Q: What is the target, and where does the binder sit on it? These are the starting sequences.

Target: MAVEVREINGEELDQLVKQGKVLVDFYSKTCGPCKMLGFVLKDVAKSVGGVEIVTVDFDANKEAVEKYGVESYPTMIVFNDGQEVTRVKGLQQKPKIINMIG

Binder: DEAYEEQMYYFYLILKINELVKNGEITKKEFKRRYRAIEKLLKEFARKYIKDKDDRAEFYDFVEEIRDAFFEFNGVSNDDD

This is the structural model for those sequences.
Amino acid sequence: MAVEVREINGEELDQLVKQGKVLVDFYSKTCGPCKMLGFVLKDVAKSVGGVEIVTVDFDANKEAVEKYGVESYPTMIVFNDGQEVTRVKGLQQKPKIINMIG
Amino acid sequence: DEAYEEQMYYFYLILKINELVKNGEITKKEFKRRYRAIEKLLKEFARKYIKDKDDRAEFYDFVEEIRDAFFEFNGVSNDDD
Repeated sequence: MAVEVREINGEELDQLVKQGKVLVDFYSKTCGPCKMLGFVLKDVAKSVGGVEIVTVDFDANKEAVEKYGVESYPTMIVFNDGQEVTRVKGLQQKPKIINMIG
Repeated sequence: DEAYEEQMYYFYLILKINELVKNGEITKKEFKRRYRAIEKLLKEFARKYIKDKDDRAEFYDFVEEIRDAFFEFNGVSNDDD
């Protein structure tokens, strides 16, 4: 099944992470490294399955930013069945992201 | 995926010069010069690997969007040298 990167808000993220594997990218629309990461994630999505890959706008979702302790953008966090497995700040290359997803 | 690796290399170069200007190791003027050289390479990359002209135009827009974001972050003007 093809995985597509989709944008959601913080309330949707709260529900989504309760079950399954989720990679969330907290980003800002005016952030150069964030735009680079977005391109990488679209390519990653073509190569993986069994994960929801989503983006959350850092500037539009301050409650989620505070709740998940996101200090900077871009930040990726991987959840598995409601549990944070790992997080990383900044642009990452495809092999690293695939490894994070597991 | 030689094309993917080349694109990521240029992204990596941009990140390196951004770190250098942020740390004060190069001037904003030098950052702008190096950035524009990398931007040119990205546009040449698009000509080489992206044959559909609509897809290529979208890539050019993307390149300009990331340039604008990096220039704004570092307080660098897009206008003139």

A: The target is a thioredoxin, a small redox protein, from the Terrabacteria group. The site centres on its helical stretch from Gly32 to Lys46, with neighbouring loops that include Leu91 and Gln93. The 81-residue minibinder meets this surface with helices 1 and 3. All structures and outcomes here come from a model's assessment of the interface, without experimental confirmation.

Q: What does Phe11→Ala do to the binder?

A: Predicted binding is reduced. Phe11, on helix 1, rests against the target's Met36 and Leu91. The variant has no reliable pose, but alanine is probably too small to cover those hydrophobic side chains.

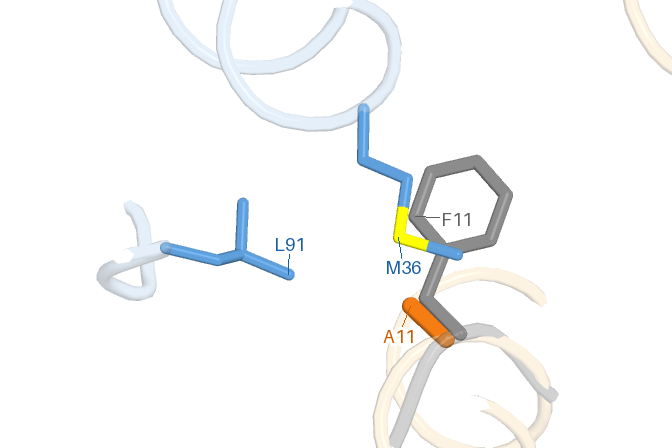
Phe11→Ala laid onto the earlier design's pose, with the old side chain gray, the new one orange, and target Met36 and Leu91 blue. In every panel, a dashed line is a polar contact in that particular model; the discussion ignores those that don't recur across predictions.

Q: And Glu65→Ala?

A: The calculation disfavors it. Glu65, on helix 3, lies against target Lys35 and forms a salt bridge with it. Alanine cannot pair with that charge, which may be why the binder's placement becomes uncertain.

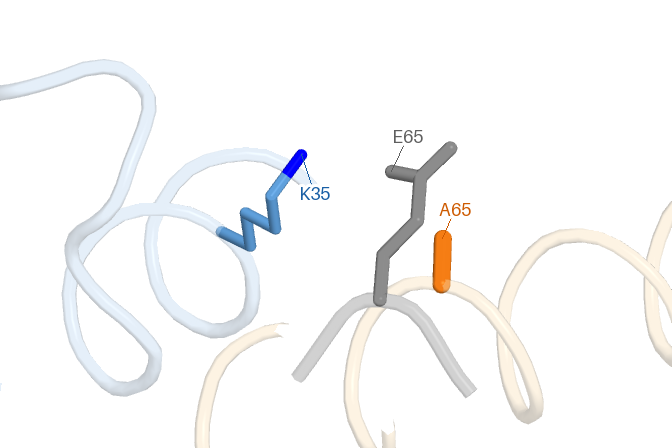
Glu65→Ala beside target Lys35.

Q: What about reversing the charge with Glu65→Lys?

A: The modelled interaction gets weaker. No dependable pose emerges, though a positive charge facing target Lys35 would be expected to turn attraction into repulsion.

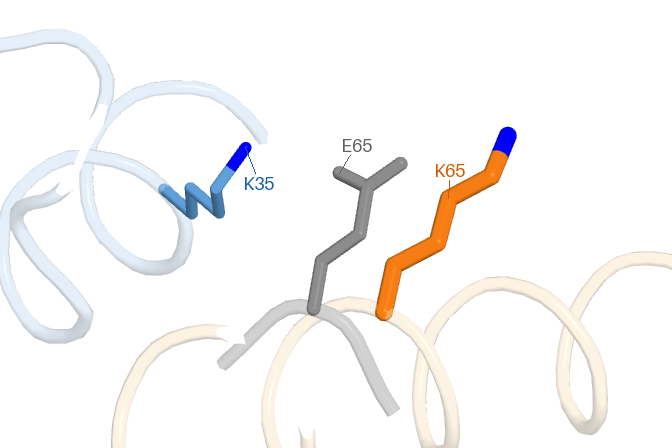
Glu65→Lys beside target Lys35.

Q: How does Ile66→Tyr fare?

A: It is predicted to diminish binding. Ile66, on helix 3, sits against target Lys35 and Met36. A bulky ring may crowd that space, but the variant's contacts cannot be trusted.

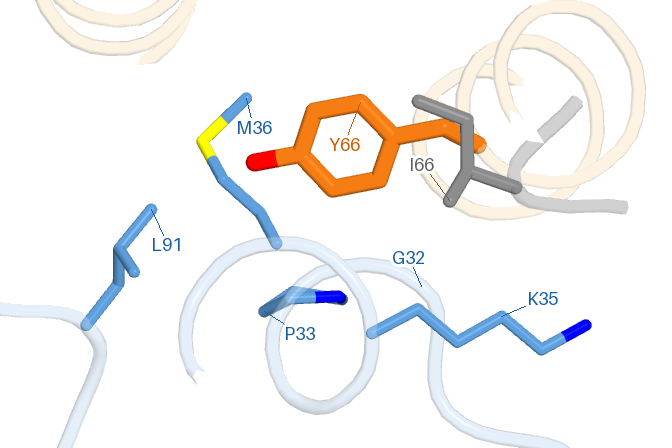
Ile66→Tyr with target Gly32, Pro33, Lys35, Met36 and Leu91.

Q: And Glu65→Tyr?

A: Predicted binding is reduced, and the pose is uncertain. Tyrosine could in principle lie along target Lys35, but it lacks the charge for glutamate's salt bridge.

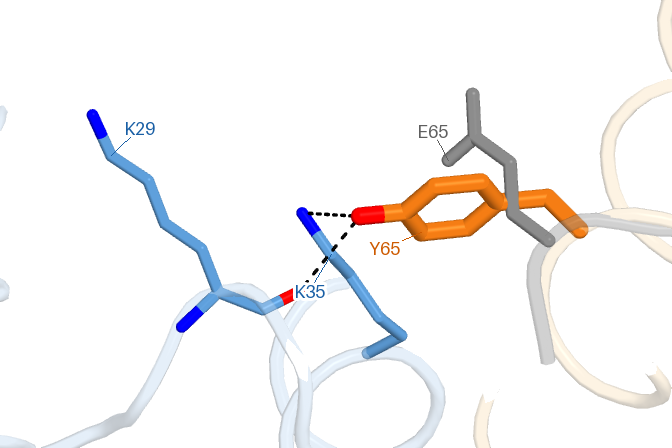
Glu65→Tyr with target Lys29 and Lys35.

Q: What happens with Phe59→Val?

A: The modelled interaction weakens. Phe59, on helix 3, meets the ring of target Phe39. The variant is not placed with confidence, and valine presumably lacks the reach and flat surface of an aromatic partner.

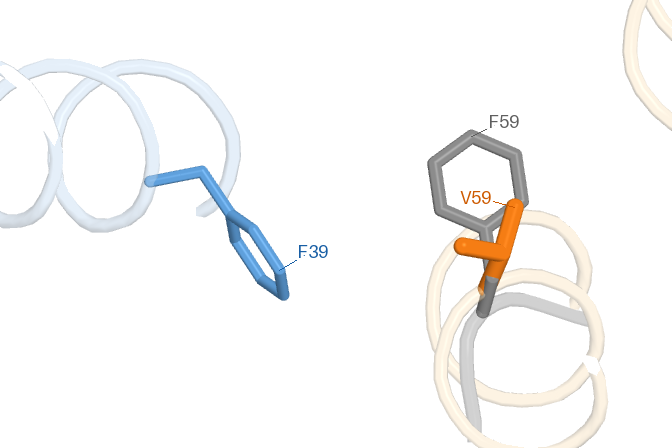
Phe59→Val beside target Phe39.

Q: And Phe11→Val?

A: It is disfavored by the calculation, with no trustworthy pose. Like alanine, valine is nonpolar but small, suggesting that spanning target Met36 and Leu91 takes size as well as hydrophobicity.

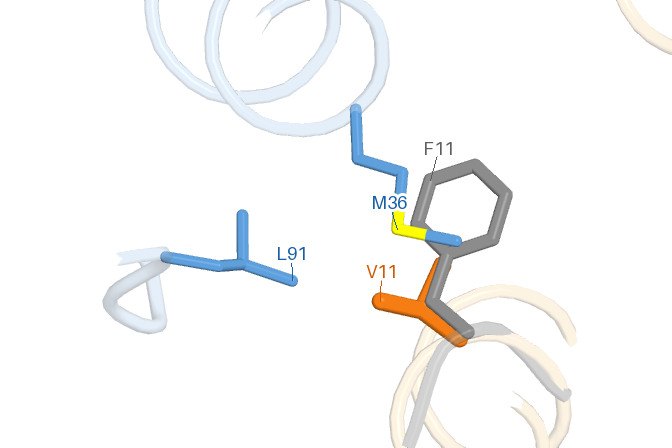
Phe11→Val laid onto the earlier design's pose, with target Met36 and Leu91.

Q: What does Met8→Gln do?

A: It is predicted to diminish binding. Met8, on helix 1, nestles among target Val40, Leu91 and Gln93. The new contacts are uncertain, but glutamine's polar amide probably suits this largely nonpolar spot less well, despite its similar length.

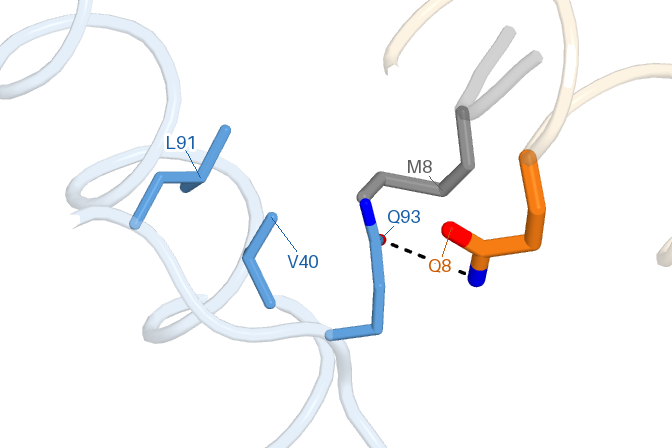
Met8→Gln with target Val40, Leu91 and Gln93.

Q: And Met8→Ile?

A: Predicted binding is reduced, again without a reliable pose. Isoleucine is hydrophobic but shorter and branched, so methionine's flexible reach may matter too.

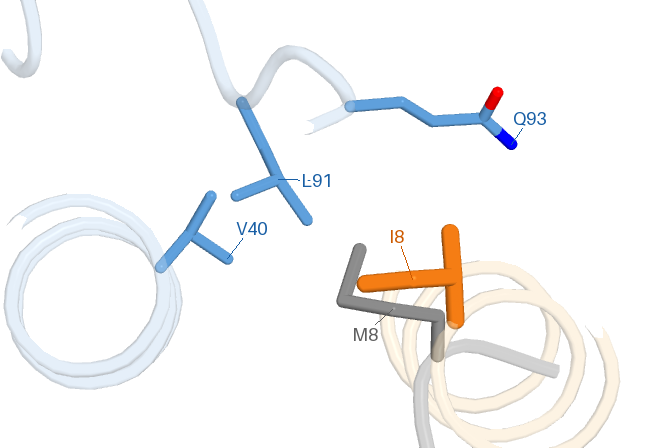
Met8→Ile with target Val40, Leu91 and Gln93.

Q: How about Glu65→Arg?

A: The calculation disfavors it and leaves the pose in doubt. Arginine, like lysine, would replace the salt bridge to target Lys35 with a meeting of like charges.

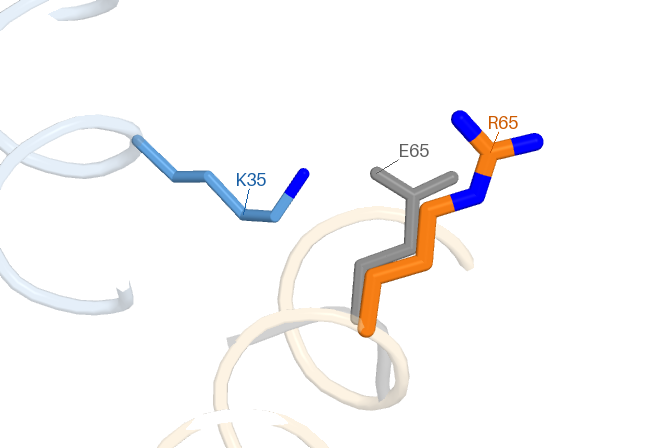
Glu65→Arg laid onto the earlier design's pose, beside target Lys35.

Q: And Glu65→His?

A: The modelled interaction gets weaker, with no convincing placement. Histidine cannot offer target Lys35 a negative charge, and that loss is the simplest explanation for all five replacements of Glu65. The starting design remains the current lead.

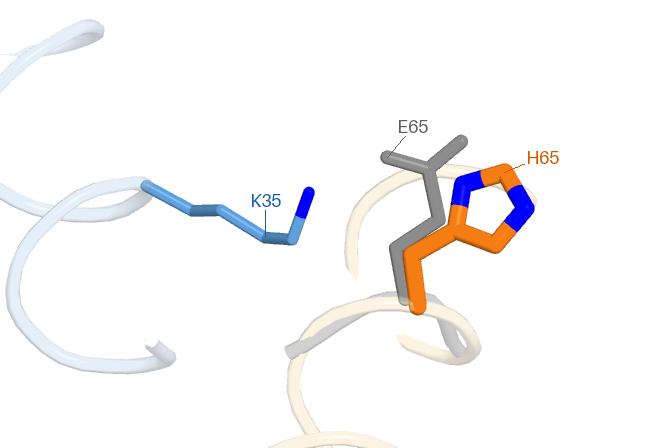
Glu65→His laid onto the earlier design's pose, beside target Lys35.

Q: What does Tyr4→Gly do?

A: Predicted binding is greatly improved, and this variant becomes the current lead. Tyr4, on helix 1, touches target Asp43 and Lys94 and hydrogen-bonds to the Lys94 backbone, whereas glycine makes no consistent contact. Lost contacts do not explain a gain; perhaps the ring hinders the rest of the binder from settling.

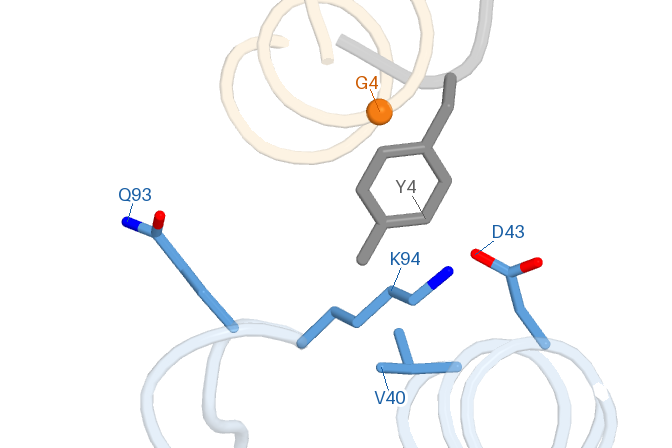
Tyr4→Gly with target Val40, Asp43, Gln93 and Lys94.

Q: With Gly4 in place, what about Ala69→Tyr?

A: It is predicted to diminish binding, so alanine stays. Ala69, on helix 3, touches only target Lys35. Tyrosine also reaches Thr30, Cys31 and Gly32, hydrogen-bonding to the backbones of Thr30 and Gly32, and binder Asp55 gains a salt bridge to target Lys46. However, binder Gln7, Tyr12 and Leu15 lose their respective contacts with target Phe39, Gln93 and Leu91. The ring may shift the binder at the expense of helix 1.

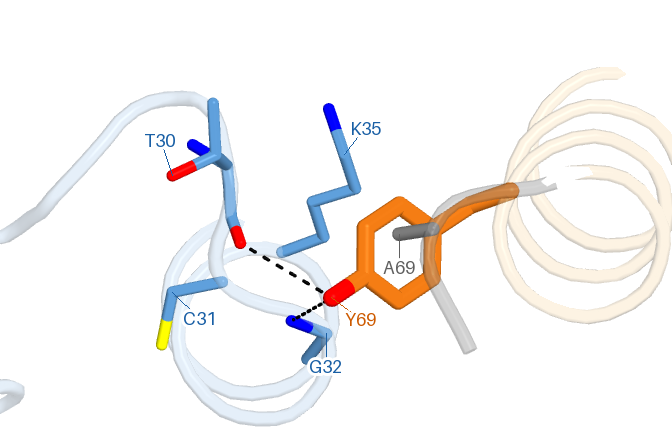
Ala69→Tyr with target Thr30, Cys31, Gly32 and Lys35.

Q: How does Ile66→Leu fare?

A: The calculation favors it, and it joins Gly4 in the current lead. Isoleucine contacts target Lys35 and Met36, while leucine contacts Gly32 and Met36. The size is the same, so moving the branch probably gives a better fit against the target helix without tyrosine's bulk.

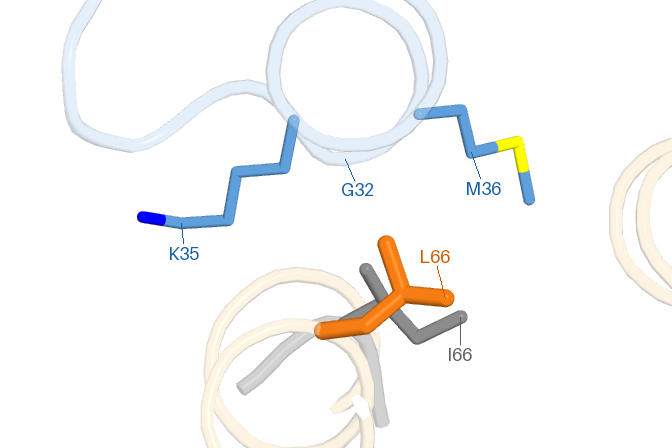
Ile66→Leu with target Gly32, Lys35 and Met36.

Q: And Asp55→Trp?

A: Predicted binding is essentially unchanged, and the current lead keeps aspartate. Asp55, on helix 3, has no stable target partner, while tryptophan lies across target Phe39, Lys42, Asp43 and Lys46. Binder Gln7 loses its contact with Phe39, which may offset the added surface.

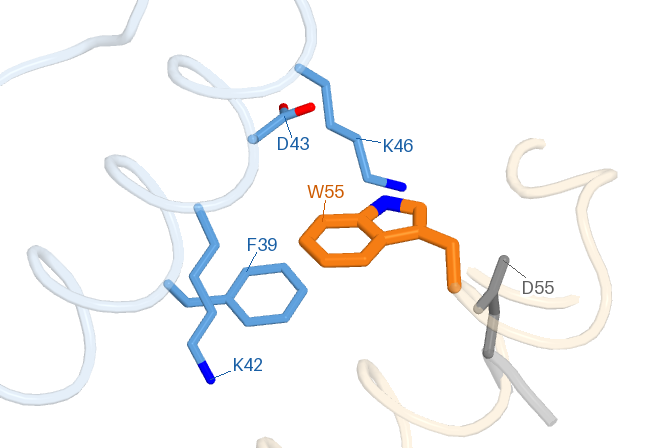
Asp55→Trp with target Phe39, Lys42, Asp43 and Lys46.

Q: What about Ala69→Ile?

A: The modelled interaction gets stronger, and Ile69 is carried forward. It keeps alanine's contact with target Lys35 and adds Cys31. Binder Glu65 and Leu66 also come against Lys35, restoring the Glu65 salt bridge that the preceding lead lacks. A medium-sized nonpolar group seems to fit here better than tyrosine.

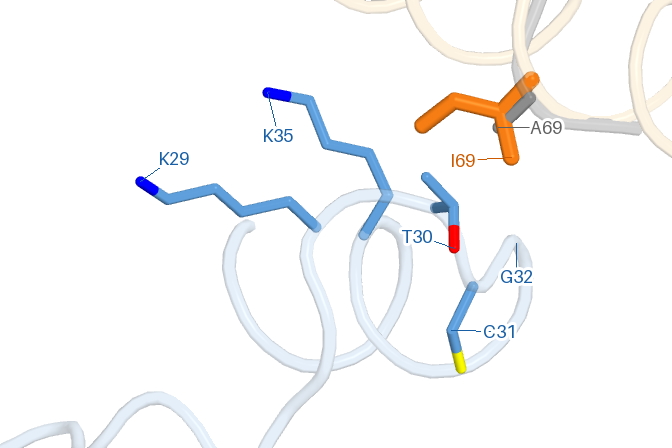
Ala69→Ile with target Lys29, Thr30, Cys31, Gly32 and Lys35.

Q: What does Phe62→Val do?

A: Predicted binding is sharply reduced, so phenylalanine stays. Phe62, on helix 3, spans target Lys35, Met36 and Phe39, but valine reaches only Phe39. That probably leaves a gap in the middle of the interface, which a new contact between binder Tyr12 and target Leu91 does not make up for.

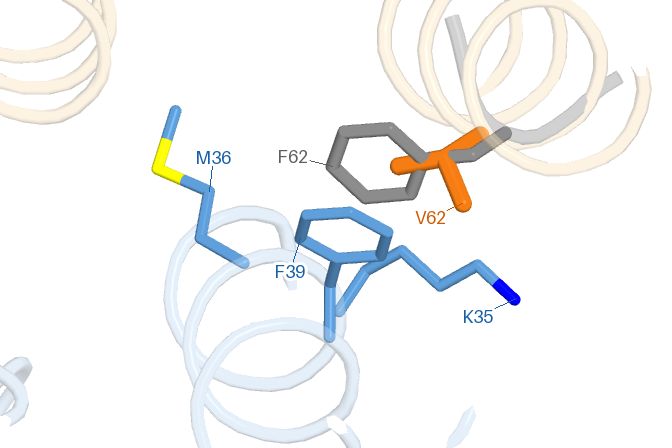
Phe62→Val with target Lys35, Met36 and Phe39.

Q: And Asp55→Trp on the current lead?

A: Here it is predicted to boost binding, and it is kept. Tryptophan again replaces an unengaged aspartate and covers target Phe39, Lys42, Asp43 and Lys46, this time with no contact lost elsewhere. Its broad ring plausibly suits the aromatic ring and long lysine chains there. The two backgrounds differ only at binder position 69, so the benefit appears to depend on Ile69.

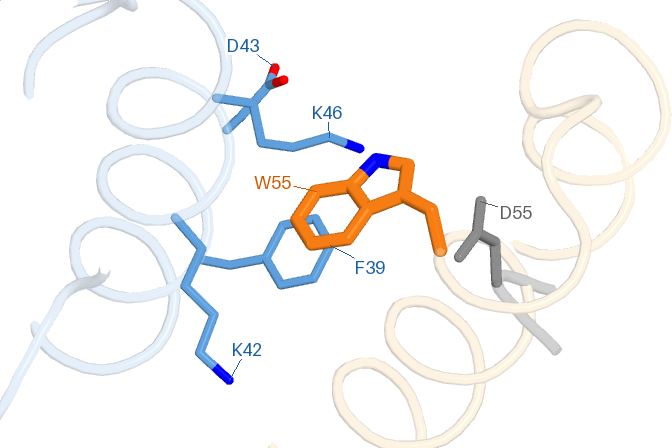
Asp55→Trp against target Phe39, Lys42, Asp43 and Lys46.

Q: Which design ranks highest overall?

A: The one carrying Tyr4→Gly + Asp55→Trp + Ile66→Leu + Ala69→Ile. Its predicted binding is greatly improved over the start, and its interface is modelled with confidence.

Its sequence is: DEAGEEQMYYFYLILKINELVKNGEITKKEFKRRYRAIEKLLKEFARKYIKDKDWRAEFYDFVEELRDIFFEFNGVSNDDD

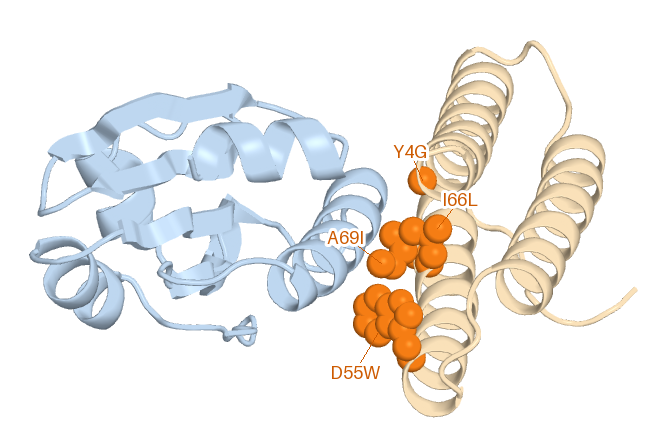
The whole final complex, with the target pale blue, the binder pale orange and the side chains that differ from the start as orange spheres.

Q: So what does this target want from a binder?

A: The predictions favor hydrophobic cover over target Met36, Phe39 and Leu91. On binder helix 1, that means a flexible methionine at 8 and a phenylalanine at 11, with glycine preferred to tyrosine at 4. On helix 3, it means aromatic rings at 59 and especially 62, leucine at 66, isoleucine at 69 and, alongside that isoleucine, tryptophan at 55. A negative charge at 65 is favored opposite target Lys35. Binder Ile14, Leu15 and Phe70 also touch target Met36, though no variant tests them.

The calculation disfavors shrinking the rings at 11, 59 and 62, a polar or branched replacement at 8, a neutral or positive residue at 65, and tyrosine at 66 or 69. Added contacts appear to help only when the rest of the interface keeps its own.